# Reading an Interface, One Round at a Time

The binder covers a long, mostly greasy surface on its target, the sigma-24 subunit of a Bacteroidales RNA polymerase, a member of the ECF family of sigma factors. These proteins guide the polymerase to particular promoters. The surface is built from several target helices. Leu116, Tyr117, Phe131 and Leu135 lie toward one end, Leu165, Leu169 and Leu173 in the middle, and Phe186, Trp189 and Ile190 toward the other end. Charged residues fringe it: Lys134, Lys162 and Arg166 are positive, while Glu109, Glu110 and Glu193 are negative.

The binder is a small protein of three helices. Helix 2 runs along the middle of the surface, helix 1 reaches the Trp189 end, and helix 3 covers the Tyr117 and Phe131 end. All structures here are computed, and every shift in binding is a prediction, not a measurement.

Target sequence: MKIDASVIQRLSQGDREAYTAVFREYYAPLVVYSSRIVKEREIAEDIVQEFFCYLWKQRRQLAEMHSFTTYLYRSIHNRLLNYLRDRRGIPIEDQDMLKEDDFVGRMMEEEVYRELYDAVRRLPARCRDIFILKLDGADNRDIARQLDITEETVRSQLRRGKEILRRKLTAALGLSLFILICQGRFGKWIDSE

Starting binder sequence: MTKEEFKKKLKDFVENHWDKSSPEEKIKAFFGALIYDDEDDEELDDLIYEVAYKVLTDYEKNQ

Modelled complex:
């Protein structure tokens, strides 16, 4: 069942059938998103389940919600960042980027480029070195020879680099972009044929 | 959308639309490529790095 404003209004008023519909529509996508960030499916499921309990408890606030889907993913995103901070003891500064903007792809053009550039520069040194050689056009065999490592190690490090970039871009760009991509909506060039 | 449809659209985007597209559209293309990535597809793998190169080059020129 598609989730529209009437379903959200019913949820805000305590309708359990509306709550079940929201859970059925969003649980799997939220777990997929969360799993890409925390890398442990069990933890992702726990965080999403805790969020749905919180959503039920705070349901009355939903009546004034501008965009429900954005709220869901922003809320999950913040919980994931808090989990990562608590596990690692490292502050996650990009929470301030999400506080009052609509983050729904109105991100300033310069900020979007900067996030990708910073993500590449923050790769672990070995991973970054291999990734940069690949960007410059070297094939895996040449990289392996140049660095005196196996081709399998090159592939493993490239996989690691892509995974790190995916996680950082998801965290930095916000959930609106992730939702659009998961729904097959990337922009005018992808939707126009 | 299928991976093959996405690859076709991504290739067209890189070849024919890159210079007139917003940074947001460029990042969406790169992120989408990472979502569809399955290490066994050499064509998509090449596109991922080509798009990454172009995004990073655009950024350095705008510094």
């Amino acid at each position: 069942m598609k989730i529209d404003a009437s379903v959200i209004q019913r949820l805000s008023q305590g309708d359990r059938e509306a709550y079940t519909a929201v859970f059925r529509e969003y649980y799997a996508p939220l777990v997929v998103y969360s799993s890409r960030i925390v890398k442990e499916r069990e933890i992702a499921e726990d965080i999403v389940q805790e969020f749905f309990c919180y959503l039920w408890k705070q349901r009355r606030q939903l009546a004034e919600m501008h965009s429900f889907t954005t709220y869901l993913y922003r809320s999950i995103h913040n919980r994931l960042l808090n989990y990562l901070r608590d596990r690692r003891g490292i502050p996650i500064e990009d929470q301030d980027m999400l506080k009052e903007d609509d983050f729904v792809g109105r991100m300033m053009e310069e900020e979007v480029y900067r996030e990708l550039y910073d993500a590449v520069r923050r790769l672990p040194a070995r991973c970054r070195d291999i990734f940069i050689l690949k960007l410059d056009g070297a094939d895996n065999r040449d990289i392996a020879r140049q660095l005196d490592i196996t081709e399998e190690t090159v592939r493993s490090q490239l996989r690691r680099g892509k995974e790190i970039l995916r996680r950082k871009l998801t965290a930095a760009l916000g959930l609106s972009l992730f939702i659009l991509i998961c729904q097959g909506r990337f922009g005018k060039w992808i939707d126009s044929e | 959308m299928t991976k093959e449809e996405f690859k076709k659209k991504l290739k067209d985007f890189v070849e024919n639309h890159w210079d007139k597209s917003s940074p947001e559209e460029k990042i969406k293309a790169f992120f989408g490529a990472l979502i569809y990535d399955d290490e066994d597809d050499e064509e998509l793998d090449d596109l991922i790095y080509e798009v990454a190169y172009k995004v990073l080059t655009d950024y350095e020129k705008n510094q």

Each round mutates the parent sequence, meaning the best design so far. Try to guess each answer before reading on.

## 1. K28W/Y49F/A52L

What's the binding verdict on K28W/Y49F/A52L? In the parent sequence, Lys28 on helix 2 packs against the target's Leu177 and Phe186. On helix 3, Tyr49 sits among Phe131, Lys134, Leu135 and Leu158, and Ala52 only grazes Leu135.

Favorable: stronger binding is predicted, and all three mutations enter the parent sequence. Trp28 adds Leu173 to its contacts, Phe49 keeps all four of its own, and Leu52 now reaches Leu116, Phe131 and Leu135. The larger greasy side chain at 52 probably helps, though the three changes are not separated.

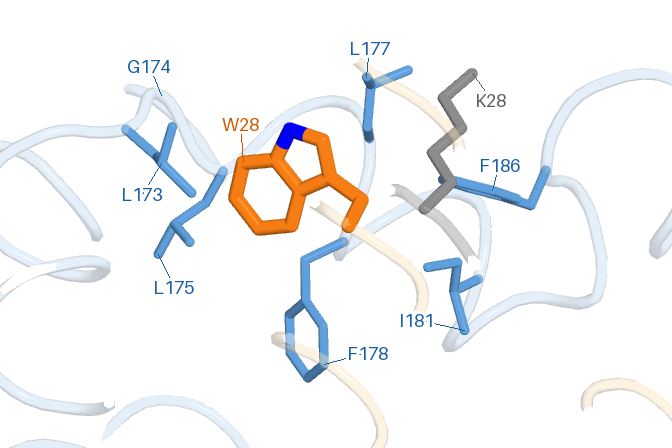
K28W beside the target's Leu173, Leu177 and Phe186, with the old side chain in gray, the new one in orange and target residues in blue. Dashes in these pictures mark polar contacts in a single prediction; the text goes by what most predictions agree on, which may be fewer bonds.

## 2. S21T/E24D/V55W

Is S21T/E24D/V55W something I'd regret ordering, binding-wise? Ser21, in a loop, has no steady contact with the target. Glu24, at the start of helix 2, barely meets Glu109, and Val55 on helix 3 packs on Tyr113 and Leu116.

Probably; binding is predicted to get worse, so the parent sequence stands. Thr21 still touches nothing, Asp24 meets Leu180, and Trp55 adds Val112. Meanwhile the binder's Pro23 and Ile27 lose Tyr113, and Leu34 loses Leu165. Bulky Trp55 may crowd its neighbors, but the trio can't be split.

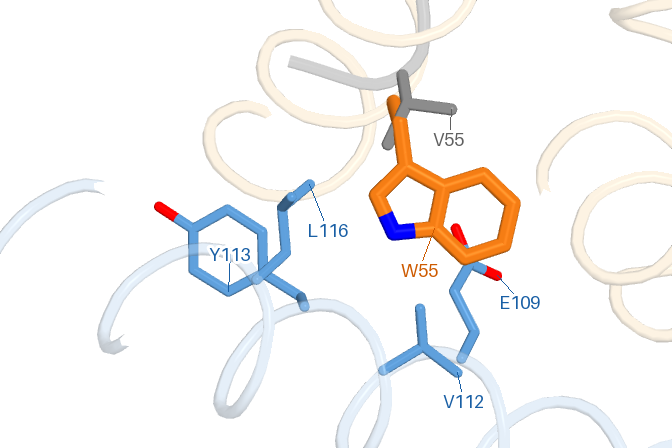
V55W near the target's Glu109, Val112, Tyr113 and Leu116.

## 3. W28Q

Kindly let me know what you would expect W28Q to do to the strength of binding, if anything. The Trp28 gained in the first round packs on the target's Leu173, Leu177 and Phe186.

Probably strengthen it, the model says, and Gln28 joins the parent sequence. Gln28 gives up all three contacts and touches Leu180 instead, while the binder's Phe6 gains Trp189. Fewer contacts at 28 don't explain a gain. Perhaps the bulky Trp simply fits poorly here. Either way, the first round's improvement can't be credited to Trp28.

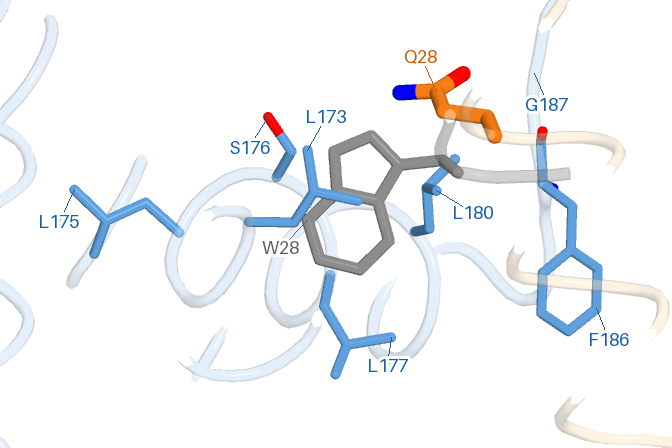
W28Q with the target's Leu173, Leu177, Leu180 and Phe186.

## 4. L34Q

Rate L34Q as a modification to the binder's binding. Leu34, on helix 2, packs against the target's Lys162, Leu165 and Arg166.

Harmful, most likely, and by a large margin; Leu34 stays. The model can no longer place the binder with confidence, so there are no new contacts to read. The likely reason is polarity: Gln is close to Leu in size, but its amide is a poor substitute for a greasy side chain.

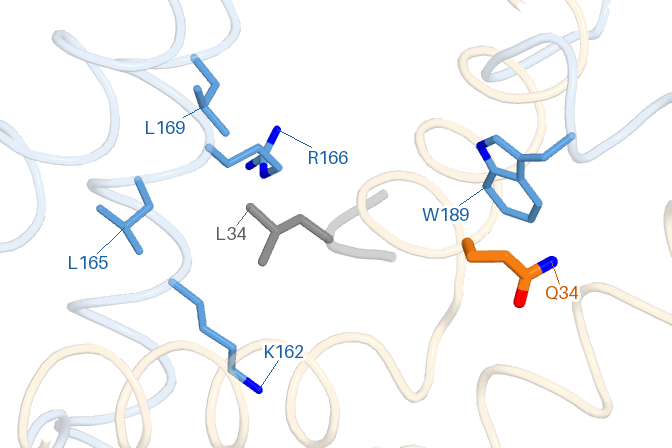
L34Q laid onto the earlier design's pose, near the target's Lys162, Leu165, Arg166 and Leu169.

## 5. Y36F/F49Y/V55A

What's the binding verdict on Y36F/F49Y/V55A? Tyr36, late in helix 2, packs on the target's Phe186. Phe49 holds Phe131, Lys134, Leu135 and Leu158, and Val55 packs on Tyr113.

Unfavorable: weaker binding is predicted, and none of the three is kept. Phe36 has no steady contact, Tyr49 keeps all four of its partners, and Ala55 barely reaches Tyr113. The binder's Leu56 gains Leu116, but Leu34 loses Leu165. Smaller Ala55 offers less to pack with, which may be part of the cost; the shares of the other two are unknown.

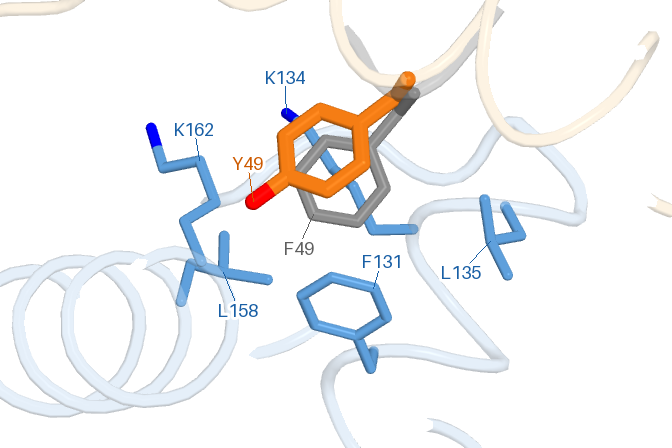
F49Y among the target's Phe131, Lys134, Leu135 and Leu158.

## 6. E24M/I27L/N62R

Is E24M/I27L/N62R something I'd regret ordering, binding-wise? Glu24 only brushes the target's Ser176, Ile27 packs on Val112 and Tyr113, and Asn62, near the end of helix 3, touches nothing steadily.

No, it is predicted to improve binding, and all three mutations are carried forward. Met24 packs on Glu109 and Leu173, and its backbone hydrogen-bonds to Glu109. Leu27 keeps both old contacts. Arg62 forms a salt bridge with Glu110, a sensible pairing of opposite charges. Elsewhere, the binder's Lys9 gains Glu193, and Pro23 gains a backbone hydrogen bond to Tyr113. No single mutation can claim the credit.

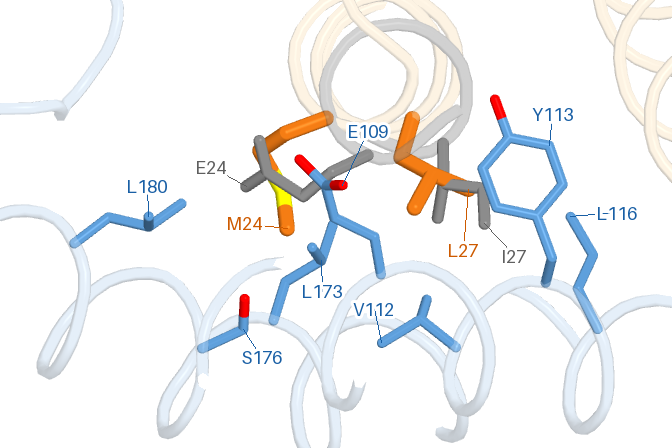
E24M and I27L near the target's Glu109, Val112, Tyr113 and Leu173.

## 7. F30T/D45M/E60A

Kindly let me know what you would expect F30T/D45M/E60A to do to the strength of binding, if anything. Phe30 on helix 2 packs on the target's Leu116 and Leu169. On helix 3, Asp45 forms salt bridges with Lys134 and Lys162, and Glu60 packs on and hydrogen-bonds to Tyr117.

Probably weaken it, and the predicted drop is large; the parent sequence is unchanged. Thr30 barely meets Leu116, Met45 packs on Lys162 without a salt bridge, and Ala60 touches nothing steadily. The binder also shifts, costing Lys9 its salt bridge with Glu193. Greasy, charged and polar contacts all go at once, so the blame is likely shared.

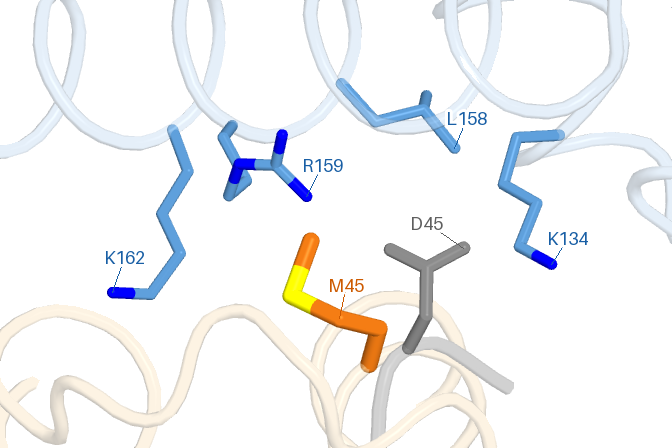
D45M near the target's Lys134, Leu158, Arg159 and Lys162.

## 8. M1F/P23D

Rate M1F/P23D as a modification to the binder's binding. Met1 packs on the target's Ile190. Pro23, at the start of helix 2, packs on Glu109 and Tyr113, with a backbone hydrogen bond to Tyr113.

Harmful, most likely, so Met1 and Pro23 remain. Phe1 still packs on Ile190. Asp23 keeps its packing but loses the hydrogen bond, and its negative charge now sits close to Glu109, a plausible source of repulsion. At the far end, the binder's Lys9 loses Glu193 and Leu10 loses Trp189, while Glu25 gains Trp189.

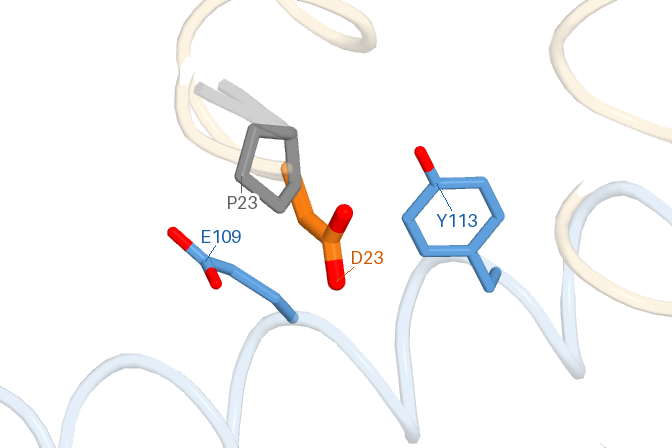
P23D beside the target's Glu109 and Tyr113.

## 9. M24R/D58R

What's the binding verdict on M24R/D58R? Met24 packs on the target's Glu109 and Leu173 and hydrogen-bonds to Glu109 through its backbone. Asp58 on helix 3 has no steady contact.

Unfavorable: much weaker binding is predicted, and neither mutation is kept. Arg24 only grazes Asp101, Gly105 and Glu109, while Arg58 packs on Tyr113. The binder's Phe31 loses Thr170, and Leu34 loses Leu165. Arg24 has acidic residues nearby, but that attraction apparently doesn't replace Met24's greasy packing. D58R may matter too.

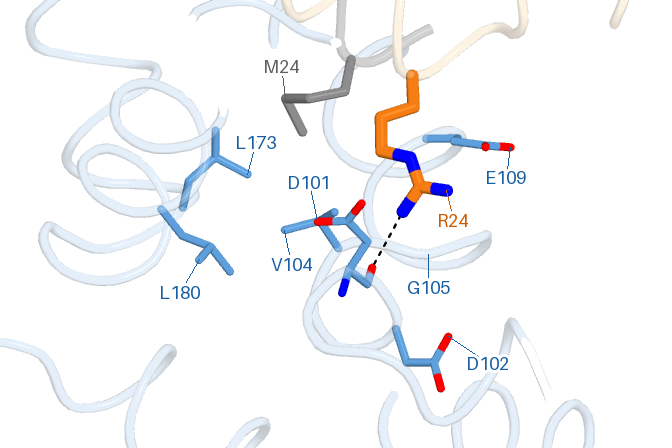
M24R near the target's Asp101, Gly105, Glu109 and Leu173.

## 10. M24Y/F31W/L34K

Is M24Y/F31W/L34K something I'd regret ordering, binding-wise? All three sit on helix 2. Met24 holds the target's Glu109 and Leu173, Phe31 packs on Leu169, Thr170 and Leu173, and Leu34 packs on Lys162, Leu165 and Arg166.

Probably; binding is predicted to get far worse, and the parent sequence stays put. The modelled pose is too uncertain to show what replaces the old contacts. Lys34 would put a positive charge beside Lys162 and Arg166, a likely problem, but the other two mutations can't be cleared.

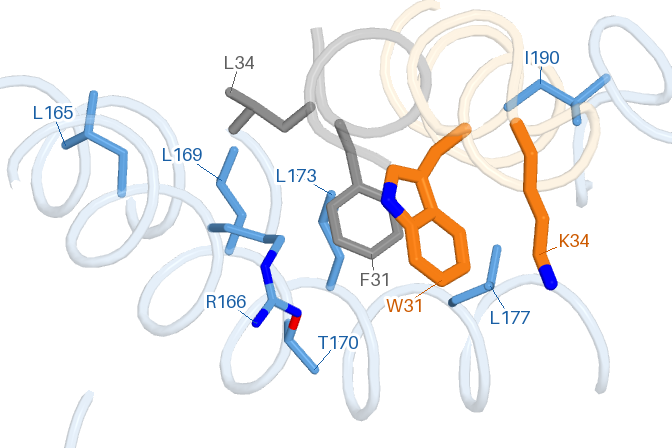
F31W and L34K laid onto the earlier design's pose, near the target's Leu165, Arg166, Leu169 and Leu173.

## 11. K9E/L34S/F49Y

Kindly let me know what you would expect K9E/L34S/F49Y to do to the strength of binding, if anything. Lys9 on helix 1 pairs with the target's Glu193 in a salt bridge. Leu34 packs on Lys162, Leu165 and Arg166, and Phe49 on Phe131, Lys134, Leu135 and Leu158.

Probably weaken it, with a large predicted loss; all three are dropped. Glu9 packs on Phe186, Ser34 keeps only Arg166, and Tyr49 trades Leu135 for Lys162. The binder shifts, and its Leu10 and Ala29 swap Trp189 for Phe186. Small, polar Ser34 leaves less greasy contact, and that probably contributes.

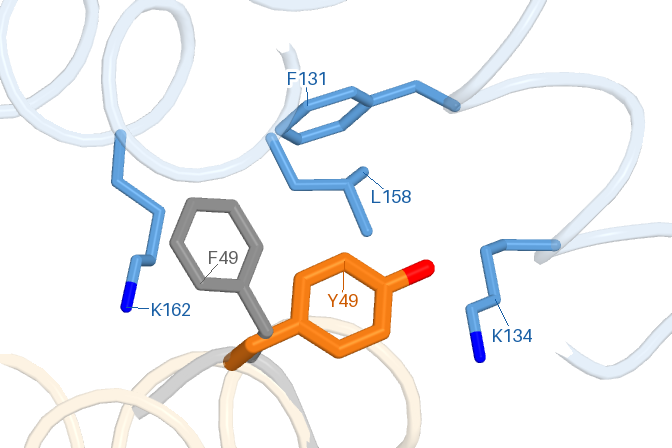
F49Y with the old binder laid onto the new pose, near the target's Phe131, Lys134, Leu158 and Lys162.

## 12. F49L/L56Y/E60Q

Rate F49L/L56Y/E60Q as a modification to the binder's binding. These line helix 3. Phe49 packs on the target's Phe131, Lys134, Leu135 and Leu158, Leu56 packs on Tyr117, and Glu60 packs on and hydrogen-bonds to Tyr117.

Harmful, most likely, and severely so; the parent sequence holds. The model settles on no reliable placement, so new contacts can't be read. Larger Tyr56 may not fit where Leu56 did, but nothing here isolates it.

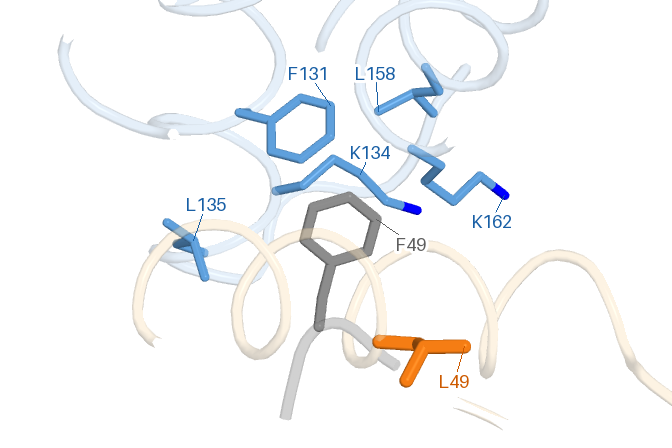
F49L laid onto the earlier design's pose, near the target's Phe131, Lys134, Leu135 and Leu158.

## 13. F31H/F49L

What's the binding verdict on F31H/F49L? Phe31 packs on the target's Leu169, Thr170 and Leu173, and Phe49 again holds Phe131, Lys134, Leu135 and Leu158.

Favorable: stronger binding is predicted, and both mutations join the parent sequence. His31 keeps its three contacts, adds Phe178 and hydrogen-bonds to Thr170. Leu49 loses only Leu158. Nearby, the binder's Glu42 gains a salt bridge with Lys134 and a side-chain hydrogen bond to the backbone of Asn140, while Asp45 gives up Lys134. His31, both aromatic and polar, seems to suit this mixed spot, though F49L shares the round.

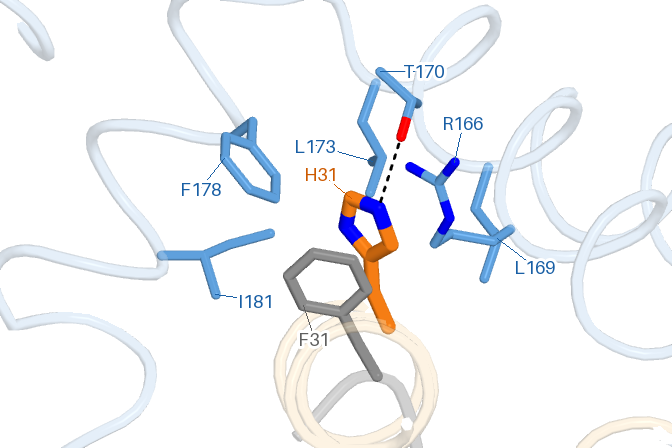
F31H near the target's Leu169, Thr170, Leu173 and Phe178.

## 14. P23V/A29P/L34F

Is P23V/A29P/L34F something I'd regret ordering, binding-wise? Pro23 packs on and hydrogen-bonds through its backbone to the target's Tyr113. Ala29, further along helix 2, packs on Trp189, and Leu34 packs on Lys162, Leu165 and Arg166.

Probably; a much weaker binder is predicted, and nothing is carried forward. No trustworthy pose emerges. Proline tends to disrupt a helix, so Pro29 within helix 2 is a likely culprit, but not a proven one.

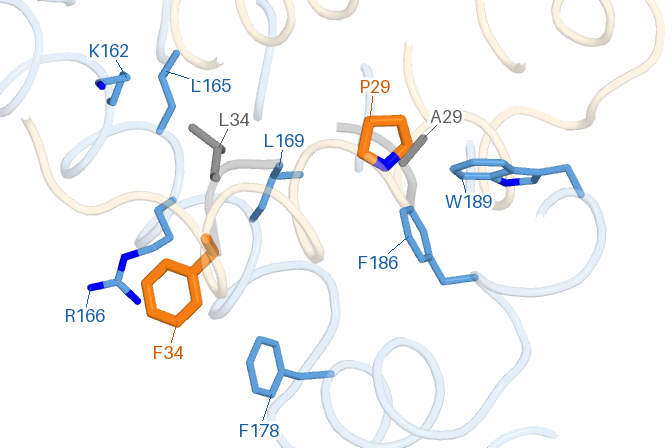
A29P and L34F laid onto the earlier design's pose, near the target's Lys162, Leu165, Arg166 and Trp189.

## 15. E60F

Kindly let me know what you would expect E60F to do to the strength of binding, if anything. Glu60 packs on the target's Tyr117 and hydrogen-bonds to it.

Probably nothing: predicted binding is about the same, and Glu60 stays in the parent sequence. Phe60 still packs on Tyr117 but has no hydrogen bond, and the binder's Leu56 loses Leu116. Contact between two aromatic rings may make up for what is lost.

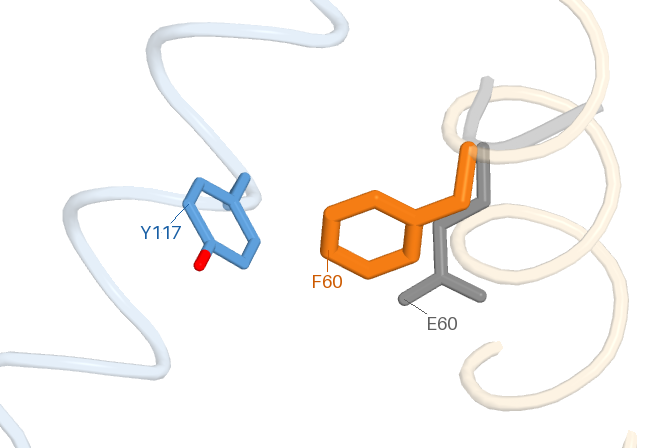
E60F beside the target's Tyr117.

## 16. L27T/L34A/L56F

Rate L27T/L34A/L56F as a modification to the binder's binding. Leu27 packs on the target's Val112 and Tyr113, Leu34 on Lys162, Leu165 and Arg166, and Leu56 on Leu116, Tyr117 and Val120.

Harmful, most likely, with a large predicted loss, so all three leucines remain. The binder's position becomes too uncertain to interpret. Thr27 and Ala34 are both smaller than leucine, and lost greasy packing is a reasonable guess, with the shares unknown.

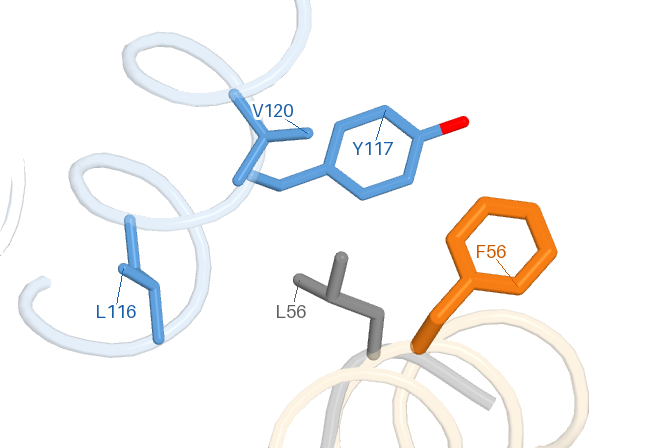
L56F laid onto the earlier design's pose, near the target's Leu116, Tyr117 and Val120.

## 17. L34V

What's the binding verdict on L34V? Leu34 still packs on the target's Lys162, Leu165 and Arg166, and this time it changes alone.

Unfavorable: far weaker binding is predicted, and Leu34 stays. Again the model finds no dependable pose. Valine is greasy too, so polarity can't be the whole story; its shorter side chain probably fills the spot less well.

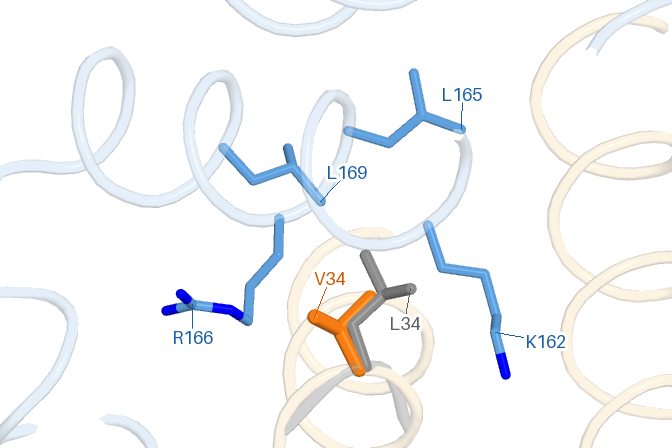
L34V laid onto the earlier design's pose, near the target's Lys162, Leu165, Arg166 and Leu169.

## What this target wants from a binder

The best design is the parent sequence that emerges from round 13, and it is predicted to bind far better than the start. It differs by E24M, I27L, K28Q, F31H, Y49L, A52L and N62R.

Final binder sequence: MTKEEFKKKLKDFVENHWDKSSPMEKLQAFHGALIYDDEDDEELDDLILEVLYKVLTDYEKRQ

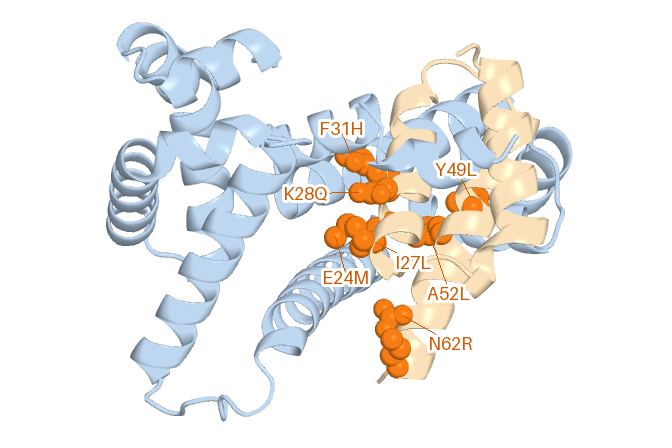
The whole final complex, with the target in pale blue, the binder in pale orange and the side chains that differ from the start as orange spheres.

The predictions favor leucine at binder position 34 above all. Gln and Val each fail badly there on their own, and Lys, Ser, Phe and Ala all appear in failing groups. This spot, against the target's Lys162, Leu165 and Arg166, seems to need both greasiness and leucine's particular size and shape.

Elsewhere on helix 2, Gln28 is clearly favored over Trp28, a reminder that more contact isn't always better. Met24 and His31 arrive in improving groups, while Arg or Tyr at 24 and Trp at 31 appear in losing ones. Pro23 and Ala29 also look worth keeping, though their replacements were never tested alone.

On helix 3, a greasy side chain at 49 and 52 seems to suit the patch around the target's Phe131. Leu49 appears in both a failing and an improving group, so it is tolerated rather than proven best. Val55 looks better left alone, since both larger Trp and smaller Ala come with losses. Position 60 accepts Glu or Phe against Tyr117.

Around the rim, the predictions favor matching opposite charges: Lys9 with the target's Glu193, Arg62 with Glu110, Asp45 with Lys162 and Glu42 with Lys134. Negative charge near Glu109 is best avoided, as P23D hints, but Arg24 warns against trading good packing for charge alone.